# Swapping side chains on a nanobody against a CZB domain protein

The target, a CZB domain-containing protein from Campylobacterales: MSLAKLDHIIWKVNTYLSVIEGKEVFNFVDYHNCRLGKWYYEGDGKRGFSKVLSYKDLETPHSDVHNATKLIFDVLKSSPEDIKEIEKHLIAMEESSKKVFEVLDKILQEKDETLN

The starting binder, a 124-residue nanobody: QVKLEESGGGSVQTGGSLRLTCAASGRTSSIYVVGWFRQAPGKEREFVSGIAWDGDVAGYADSVKGRFTISRDNAKNTVDLQMNSLKPEDTAIYYCAALVLNSGGKISSVANYWGQGTQVTVSS

Backbone model:
Amino acid sequence: MSLAKLDHIIWKVNTYLSVIEGKEVFNFVDYHNCRLGKWYYEGDGKRGFSKVLSYKDLETPHSDVHNATKLIFDVLKSSPEDIKEIEKHLIAMEESSKKVFEVLDKILQEKDETLN
Amino acid sequence: QVKLEESGGGSVQTGGSLRLTCAASGRTSSIYVVGWFRQAPGKEREFVSGIAWDGDVAGYADSVKGRFTISRDNAKNTVDLQMNSLKPEDTAIYYCAALVLNSGGKISSVANYWGQGTQVTVSS
Repeated sequence: MSLAKLDHIIWKVNTYLSVIEGKEVFNFVDYHNCRLGKWYYEGDGKRGFSKVLSYKDLETPHSDVHNATKLIFDVLKSSPEDIKEIEKHLIAMEESSKKVFEVLDKILQEKDETLN
Repeated sequence: QVKLEESGGGSVQTGGSLRLTCAASGRTSSIYVVGWFRQAPGKEREFVSGIAWDGDVAGYADSVKGRFTISRDNAKNTVDLQMNSLKPEDTAIYYCAALVLNSGGKISSVANYWGQGTQVTVSS
């Protein structure tokens, strides 16, 4: 669980660093192929948490974070001076990111309640 | 407003080490990330390393991974870049930059602030 949150934070940091540089500073990957996505679909997340009630709720906000980064990269390539469009997508990324953290916390809480 | 000032640049021989410091002042609580960037003569500016203001999460360009370490000191409002095993291709002006977000509960603006730069020269 802590590694899933760390991987998500790394993604956001790299998105913000790309905004500072004015171009991609890391290679975009879709939400299945990032470390959190692999944890969810193939790894310890699926094995340890897939039966927790809120587990399935992670997919949409996680996908939305990646989509916001993709849109930011598109703006940086085509219209890097469009600060308002970049701000719009960063706001969307942060709103979806809050949901990712809320769902991860709820998954952990529900796992703890199951073990008690 | 955020102001950034780099220090620690200089000349070293190949294999040497330098430590750069980025000192932030002003409304530093609004800083979200700080990055180090560099520009060699005749080349585009490139990303070197970055770190979250609130945590220990850091990223590195492939060309410096394993040689450079970024760190943050909240008490001093500084971000340091420890550069080891320096090579002539590391010669550049190094800039720190901060991304600032409004901290009032919702993001309403994004601003970048840049330092003046510090020269790093690595001789053969």

The site is largely helical and comes in two stretches. One holds the target's Val13, Tyr16, Leu17, Val19, Ile20 and Glu21, and the other runs from Ile83 to Glu94. The nanobody meets the first with its framework and all three CDR loops, and reaches the second mainly with CDR3.

Residues are numbered sequentially along each chain, not by an antibody scheme. All structures and binding outcomes here come from computation, and none is measured.

## 1. G35Y

Q: Imagine the starting binder with only G35Y changed. How does its predicted affinity compare?

A: It is lower. The binder's Gly35, in CDR1, just grazes the target's Leu17. The variant has no reliable pose, so its contacts are unknown, but a tyrosine ring may need more room than this spot offers.

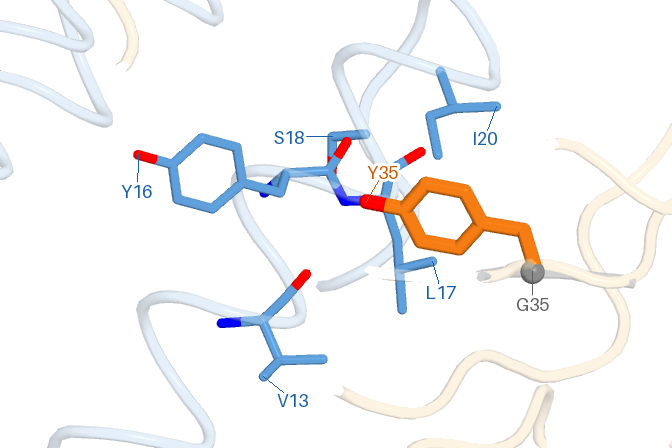
G35Y laid onto the earlier design's pose near the target's Tyr16, Leu17 and Ile20, with the old side chain gray, the new one orange and target residues blue. Each close-up shows one of several predicted models, with close polar atoms joined by dashes; some don't hold up in repeat predictions, and the text doesn't count them.

## 2. Y32R/L99K/L101S

Q: Is there a predicted binding penalty from Y32R/L99K/L101S?

A: Yes, and the model finds no convincing pose. All three original residues lie against the target's Tyr16. The binder's Tyr32 also hydrogen-bonds to the target's Lys12 and Glu94, while its Leu99 covers Val19 and Ile20. Losing so much nonpolar contact could be the cause, though no single swap can be blamed.

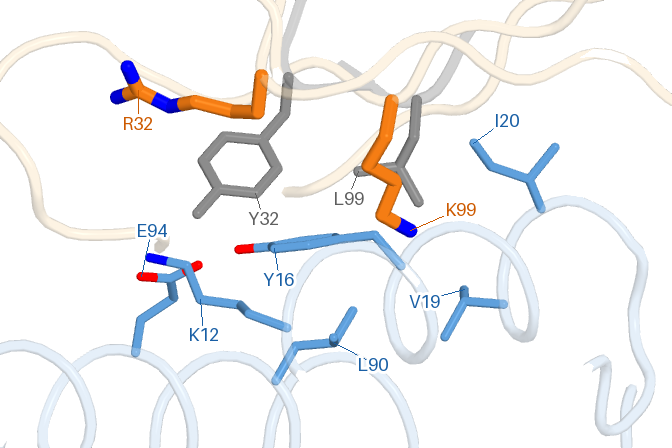
L99K and Y32R with the target's Lys12, Tyr16, Val19, Ile20 and Glu94.

## 3. A98W

Q: For predicted binding, is A98W an improvement or a regression?

A: A regression. The binder's Ala98, early in CDR3, only brushes the target's Ile20. Tryptophan offers more hydrophobic surface, but the variant does not dock convincingly, perhaps because the ring crowds its neighbors.

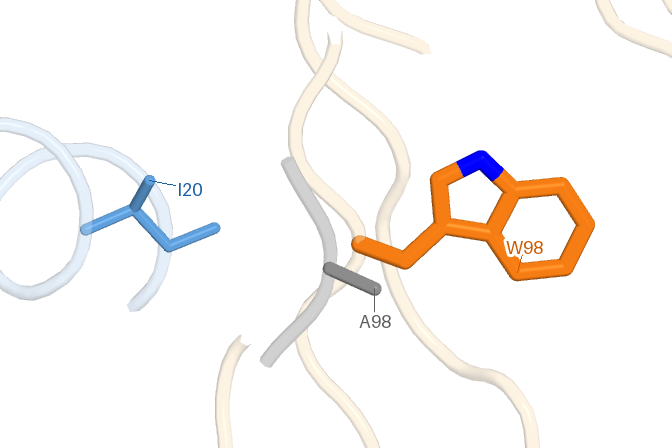
A98W beside the target's Ile20.

## 4. L101R

Q: Suppose the only change is L101R. Where does predicted affinity go?

A: Down. The binder's Leu101, in CDR3, rests on the target's Tyr16. Arginine can pair well with aromatic rings, yet no dependable pose emerges here. The spot may prefer a compact, uncharged side chain.

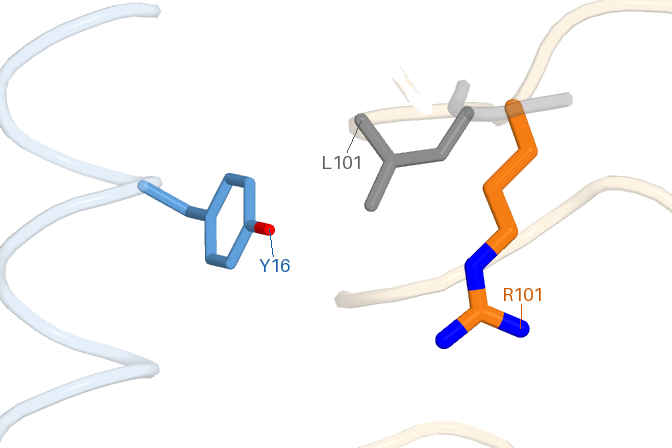
L101R next to the target's Tyr16.

## 5. A52I/S108Y/V110R

Q: Does A52I/S108Y/V110R carry a predicted binding penalty?

A: It does. The binder's Ala52 (CDR2) and Ser108 (CDR3) lightly touch the target's Val13 and Glu87, respectively. Its Val110 does more, packing against Glu87 and Leu90 and forming a backbone hydrogen bond to Glu87. All three side chains grow, and with no trustworthy pose their effects cannot be separated.

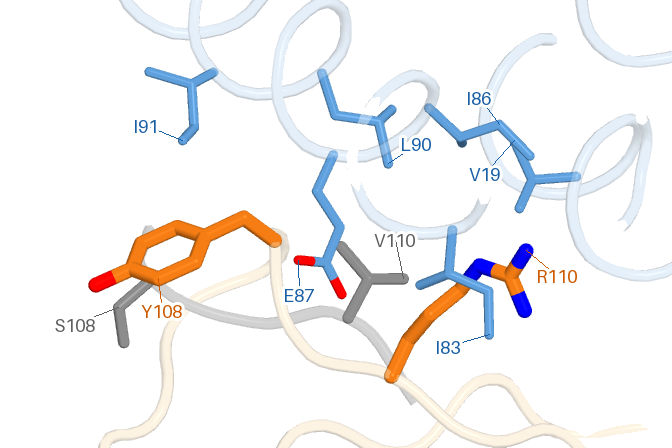
V110R and S108Y among the target's Ile83, Ile86, Glu87, Leu90 and Ile91.

## 6. G50T/N112W

Q: Is G50T/N112W a step forward or back in predicted binding?

A: A step back. The binder's Gly50, in CDR2, skims the target's Leu17, and its Asn112, in CDR3, leans on Ile20. The variant's pose is uncertain. Added bulk at either position could be responsible.

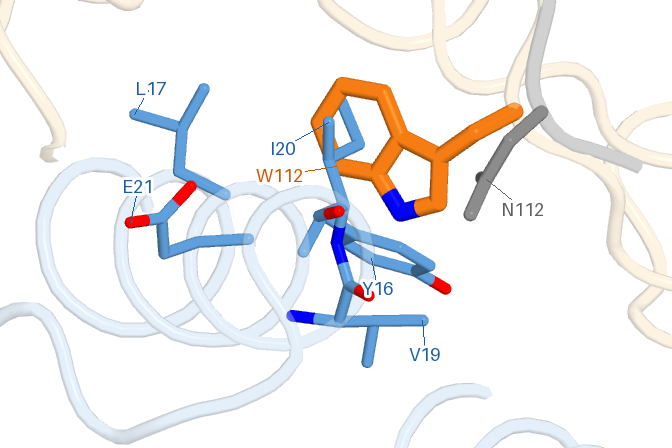
N112W laid onto the earlier design's pose, near the target's Tyr16, Val19 and Ile20.

## 7. V33T

Q: Picture a binder that differs only by V33T. How does its predicted affinity compare?

A: It is weaker, with no reliable pose. The binder's Val33, in CDR1, sits against the target's Tyr16 and Leu17. Threonine has nearly the same shape but trades a methyl for a hydroxyl, so the likely problem is polarity in a greasy contact.

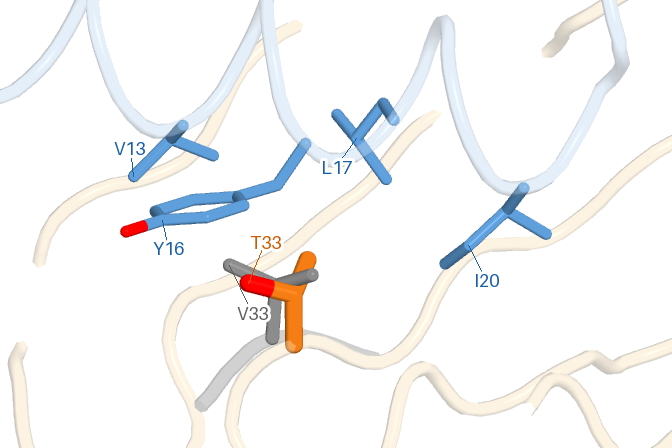
V33T with the target's Val13, Tyr16, Leu17 and Ile20.

## 8. V110R

Q: Any predicted penalty from V110R alone?

A: Yes. A salt bridge to the target's Glu87 looks plausible on paper, but the model cannot place this variant with confidence. The binder's Val110 also touches the target's Leu90, and that nonpolar contact may matter more. This swap could account for variant 5, without clearing the other two there.

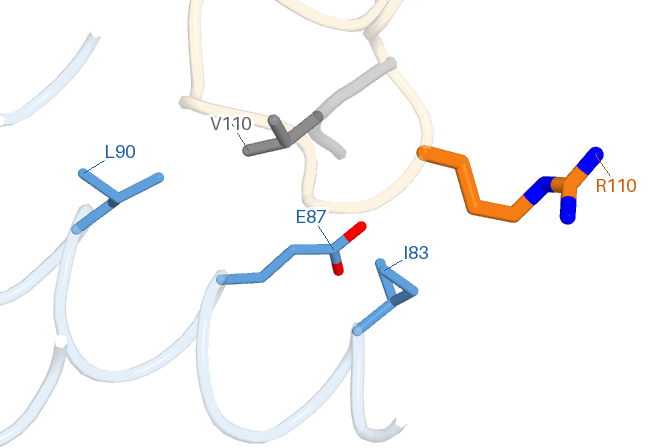
V110R laid onto the earlier design's pose, near the target's Ile83, Glu87 and Leu90.

## 9. Y32K/S108R/A111Y

Q: In predicted binding, is Y32K/S108R/A111Y an improvement or a regression?

A: An improvement, and it becomes the best design so far. The binder's new Arg108 lies on the target's Ile91 and forms a salt bridge with Glu95, where serine only grazed Glu87. Its Lys32 keeps contact with the target's Tyr16 but gives up the hydrogen bonds to Lys12 and Glu94. Position 111, in CDR3, has no steady contact before or after.

Elsewhere, the binder's Val57, Leu101 and Ile107 let go of the target's Val13, Tyr16 and Ile91, respectively. Arginine's reach toward an acidic patch is an appealing explanation for the gain, but no swap is tested alone.

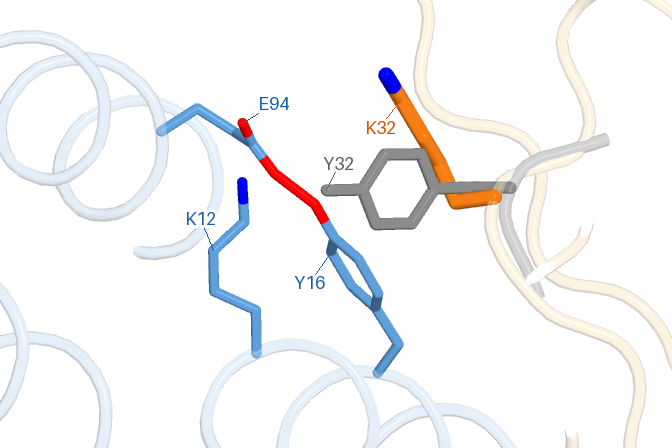
Y32K with the target's Lys12, Tyr16 and Glu94.

## 10. V110L

Q: Imagine the best design so far with just V110L added. How does its predicted affinity compare?

A: It is higher, so the swap is kept. The binder's Leu110 retains valine's contacts with the target's Glu87 and Leu90, including the backbone hydrogen bond, and extends to Ile83 and Ile86. The binder's Val33 also picks up the target's Val13. Set beside V110R, this suggests that extra length helps here when it is hydrophobic.

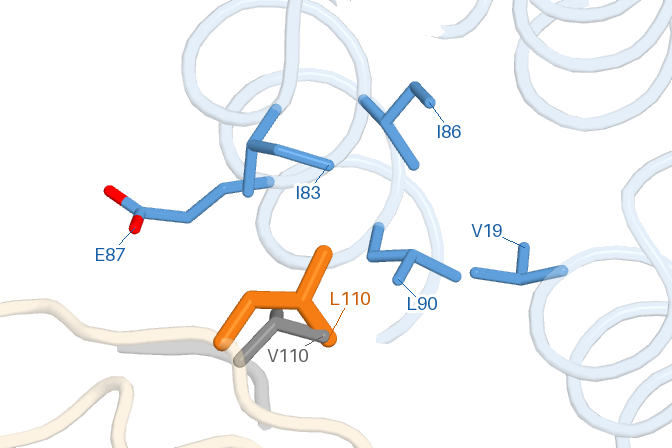
V110L among the target's Ile83, Ile86, Glu87 and Leu90.

## 11. V33A/R108E

Q: Is a binding penalty expected from V33A/R108E?

A: Yes, a large one. The binder's Ala33 holds the target's Tyr16 but falls short of Val13 and Leu17. Its Glu108 leaves the target's Ile91 and only grazes Glu87, and its Ser103 loses Ile91 too. Thinner packing and repulsion between acids may both contribute.

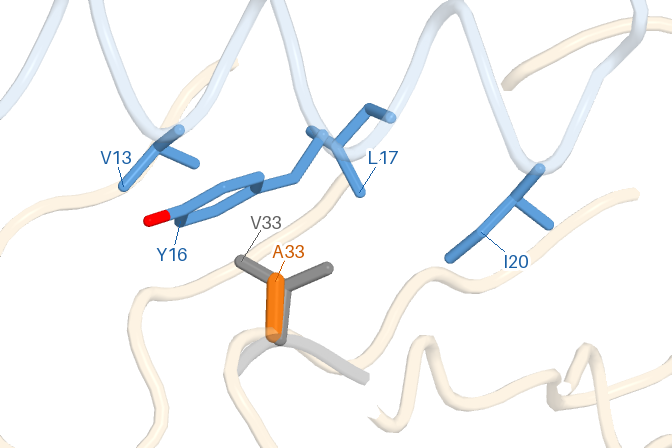
V33A with the target's Val13, Tyr16 and Leu17.

## 12. K106R/N112I

Q: Does K106R/N112I improve on the best design so far in predicted binding, or regress?

A: It improves, and both swaps carry forward. The binder's Ile112 covers the target's Val19 as well as Ile20, while position 106, in CDR3, makes no lasting contact either way. The binder's Ser109 gains a backbone hydrogen bond to the target's Glu87, and its Ser103 loses Ile91. Better nonpolar packing at 112 is the likelier cause, though it is not isolated.

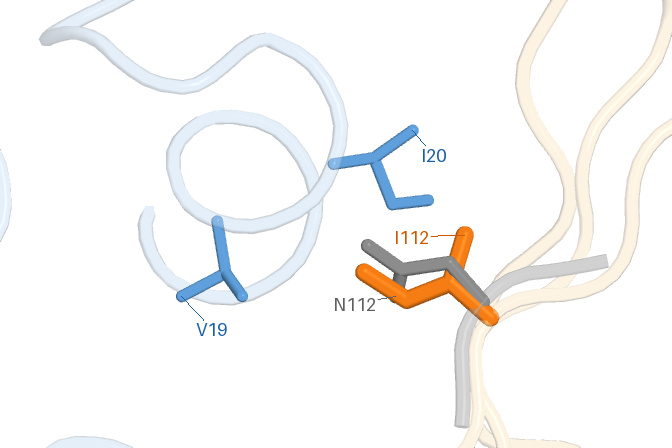
N112I beside the target's Val19 and Ile20.

## 13. G105R/R108S

Q: Suppose the best design so far takes on G105R/R108S. What happens to predicted affinity?

A: It is roughly unchanged, and the swaps are not kept. The binder's Ser108 hydrogen-bonds to the target's Glu87, and its Ser103 touches Ile91 as Arg108 did. Its Leu110 loses the backbone bond to Glu87, and position 105, in CDR3, has no steady contact before or after. The trades seem to cancel, so Arg108 is not essential in this setting.

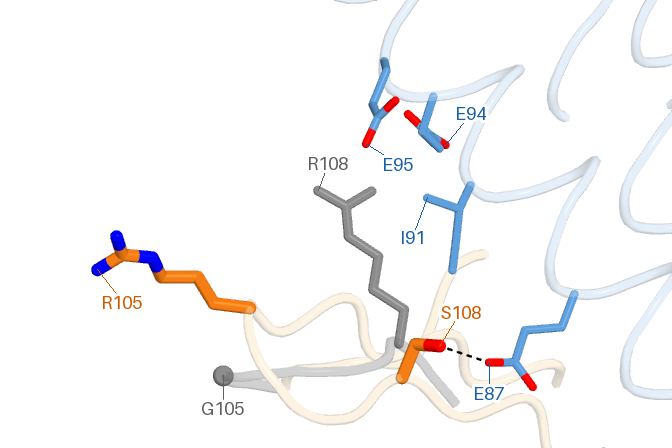
R108S and G105R with the target's Glu87, Ile91, Glu94 and Glu95.

## 14. A97D

Q: Any predicted binding penalty from A97D?

A: Yes. At the base of CDR3, the binder's Asp97 presses on the target's Ile20, which alanine hardly reached. Meanwhile the binder's framework Arg45 loses its salt bridge to the target's Glu21. The closer contact probably cannot pay for that loss and for a charge against a hydrophobic side chain.

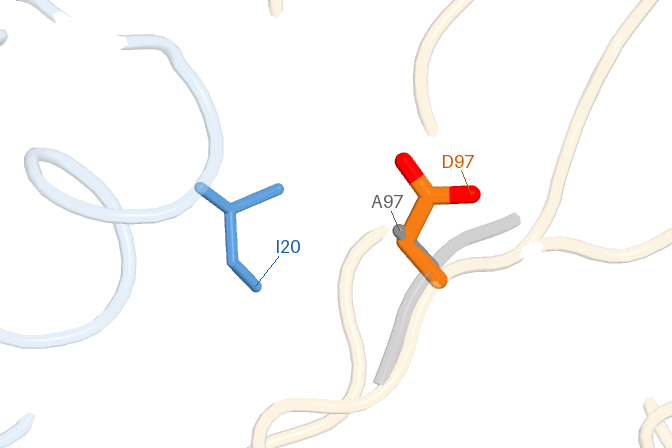
A97D beside the target's Ile20.

## 15. K32A/L101N/R108E

Q: Is K32A/L101N/R108E predicted to be an improvement or a regression?

A: A steep regression. The binder's Ala32 loses the target's Tyr16. Its Leu101, which by now rests on the target's Leu90, becomes an asparagine that just brushes Tyr16. Glu108 again drops the target's Ile91 and grazes Glu87.

The binder's Ile107 gains the target's Leu90, but its Ser109 loses the bond to Glu87 and its Leu110 slips off Ile86. Sharing R108E with variant 11 makes that swap a suspect, though an unproven one.

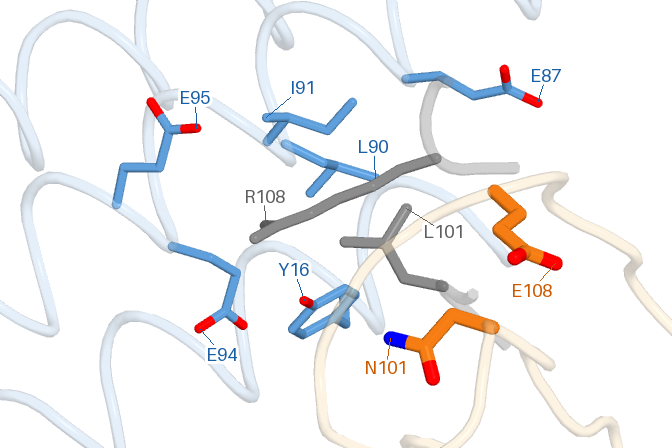
L101N and R108E with the target's Tyr16, Glu87, Leu90, Ile91 and Glu95.

## 16. G50S/R108P/I112T

Q: Picture the best design so far with G50S/R108P/I112T. How does its predicted affinity compare?

A: It is far lower, with no credible pose. The binder's Gly50 gains a side chain near the target's Leu17, its Arg108 on Ile91 becomes a rigid proline, and its Ile112 on Val19 and Ile20 turns smaller and more polar. Any of these could hurt.

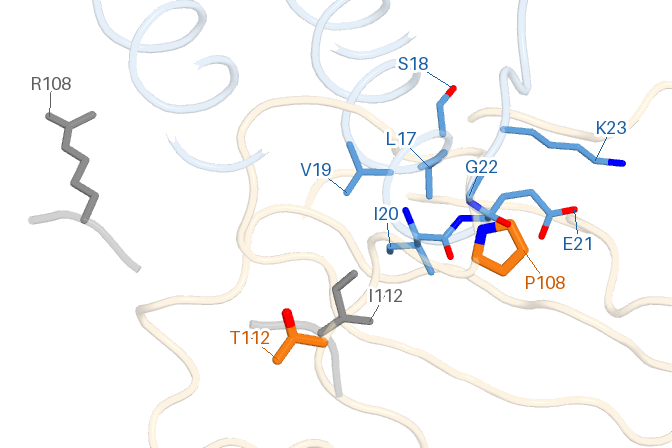
I112T and R108P laid onto the earlier design's pose, with the target's Leu17, Val19, Ile20 and Glu21.

## What this target wants

The best design overall is variant 12, which carries Y32K/K106R/S108R/V110L/A111Y/N112I. It is predicted to bind far better than the start, with moderate confidence in the modelled interface.

Its sequence: QVKLEESGGGSVQTGGSLRLTCAASGRTSSIKVVGWFRQAPGKEREFVSGIAWDGDVAGYADSVKGRFTISRDNAKNTVDLQMNSLKPEDTAIYYCAALVLNSGGRIRSLYIYWGQGTQVTVSS

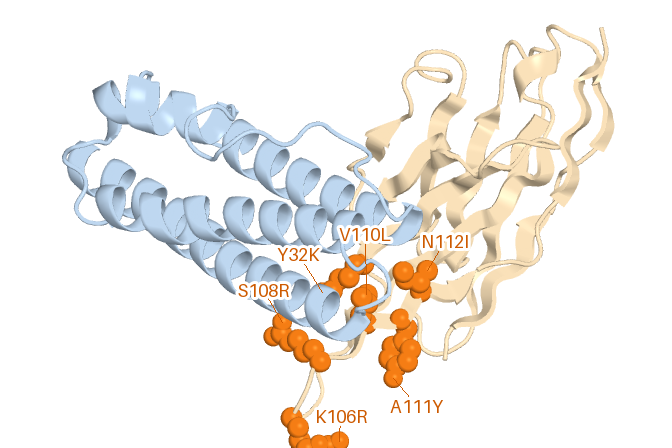
The whole final complex, with the target pale blue, the binder pale orange and side chains that differ from the start as orange spheres.

The predictions favor nonpolar cover for both helical stretches. On the first, the binder's Val33, Leu99 and Ile112 together cover the target's Val13, Tyr16, Leu17, Val19 and Ile20. Framework Phe37, Phe47 and Trp114 add to that cover, and the binder's Val57 lies on the target's Ile9, Ile10 and Val13. On the second, the binder's Leu101 meets the target's Leu90, and its Leu110 meets Ile86 and Leu90. Leucine at 110 is the one gain traced to a single swap.

Polar contacts complete the modelled interface: the binder's Arg45 pairs with the target's Glu21, and its residues 109 and 110 make backbone hydrogen bonds to Glu87. Binder position 32 touches the target's Tyr16 as either tyrosine or lysine, and 108 can accommodate arginine or serine.

The predictions argue against threonine at binder position 33, aspartate at 97, arginine at 101 or 110, and large rings at 35 or 98. Glutamate or proline at 108 and side chains at 50 also appear only in weaker variants, but always alongside other swaps, so that evidence is less firm.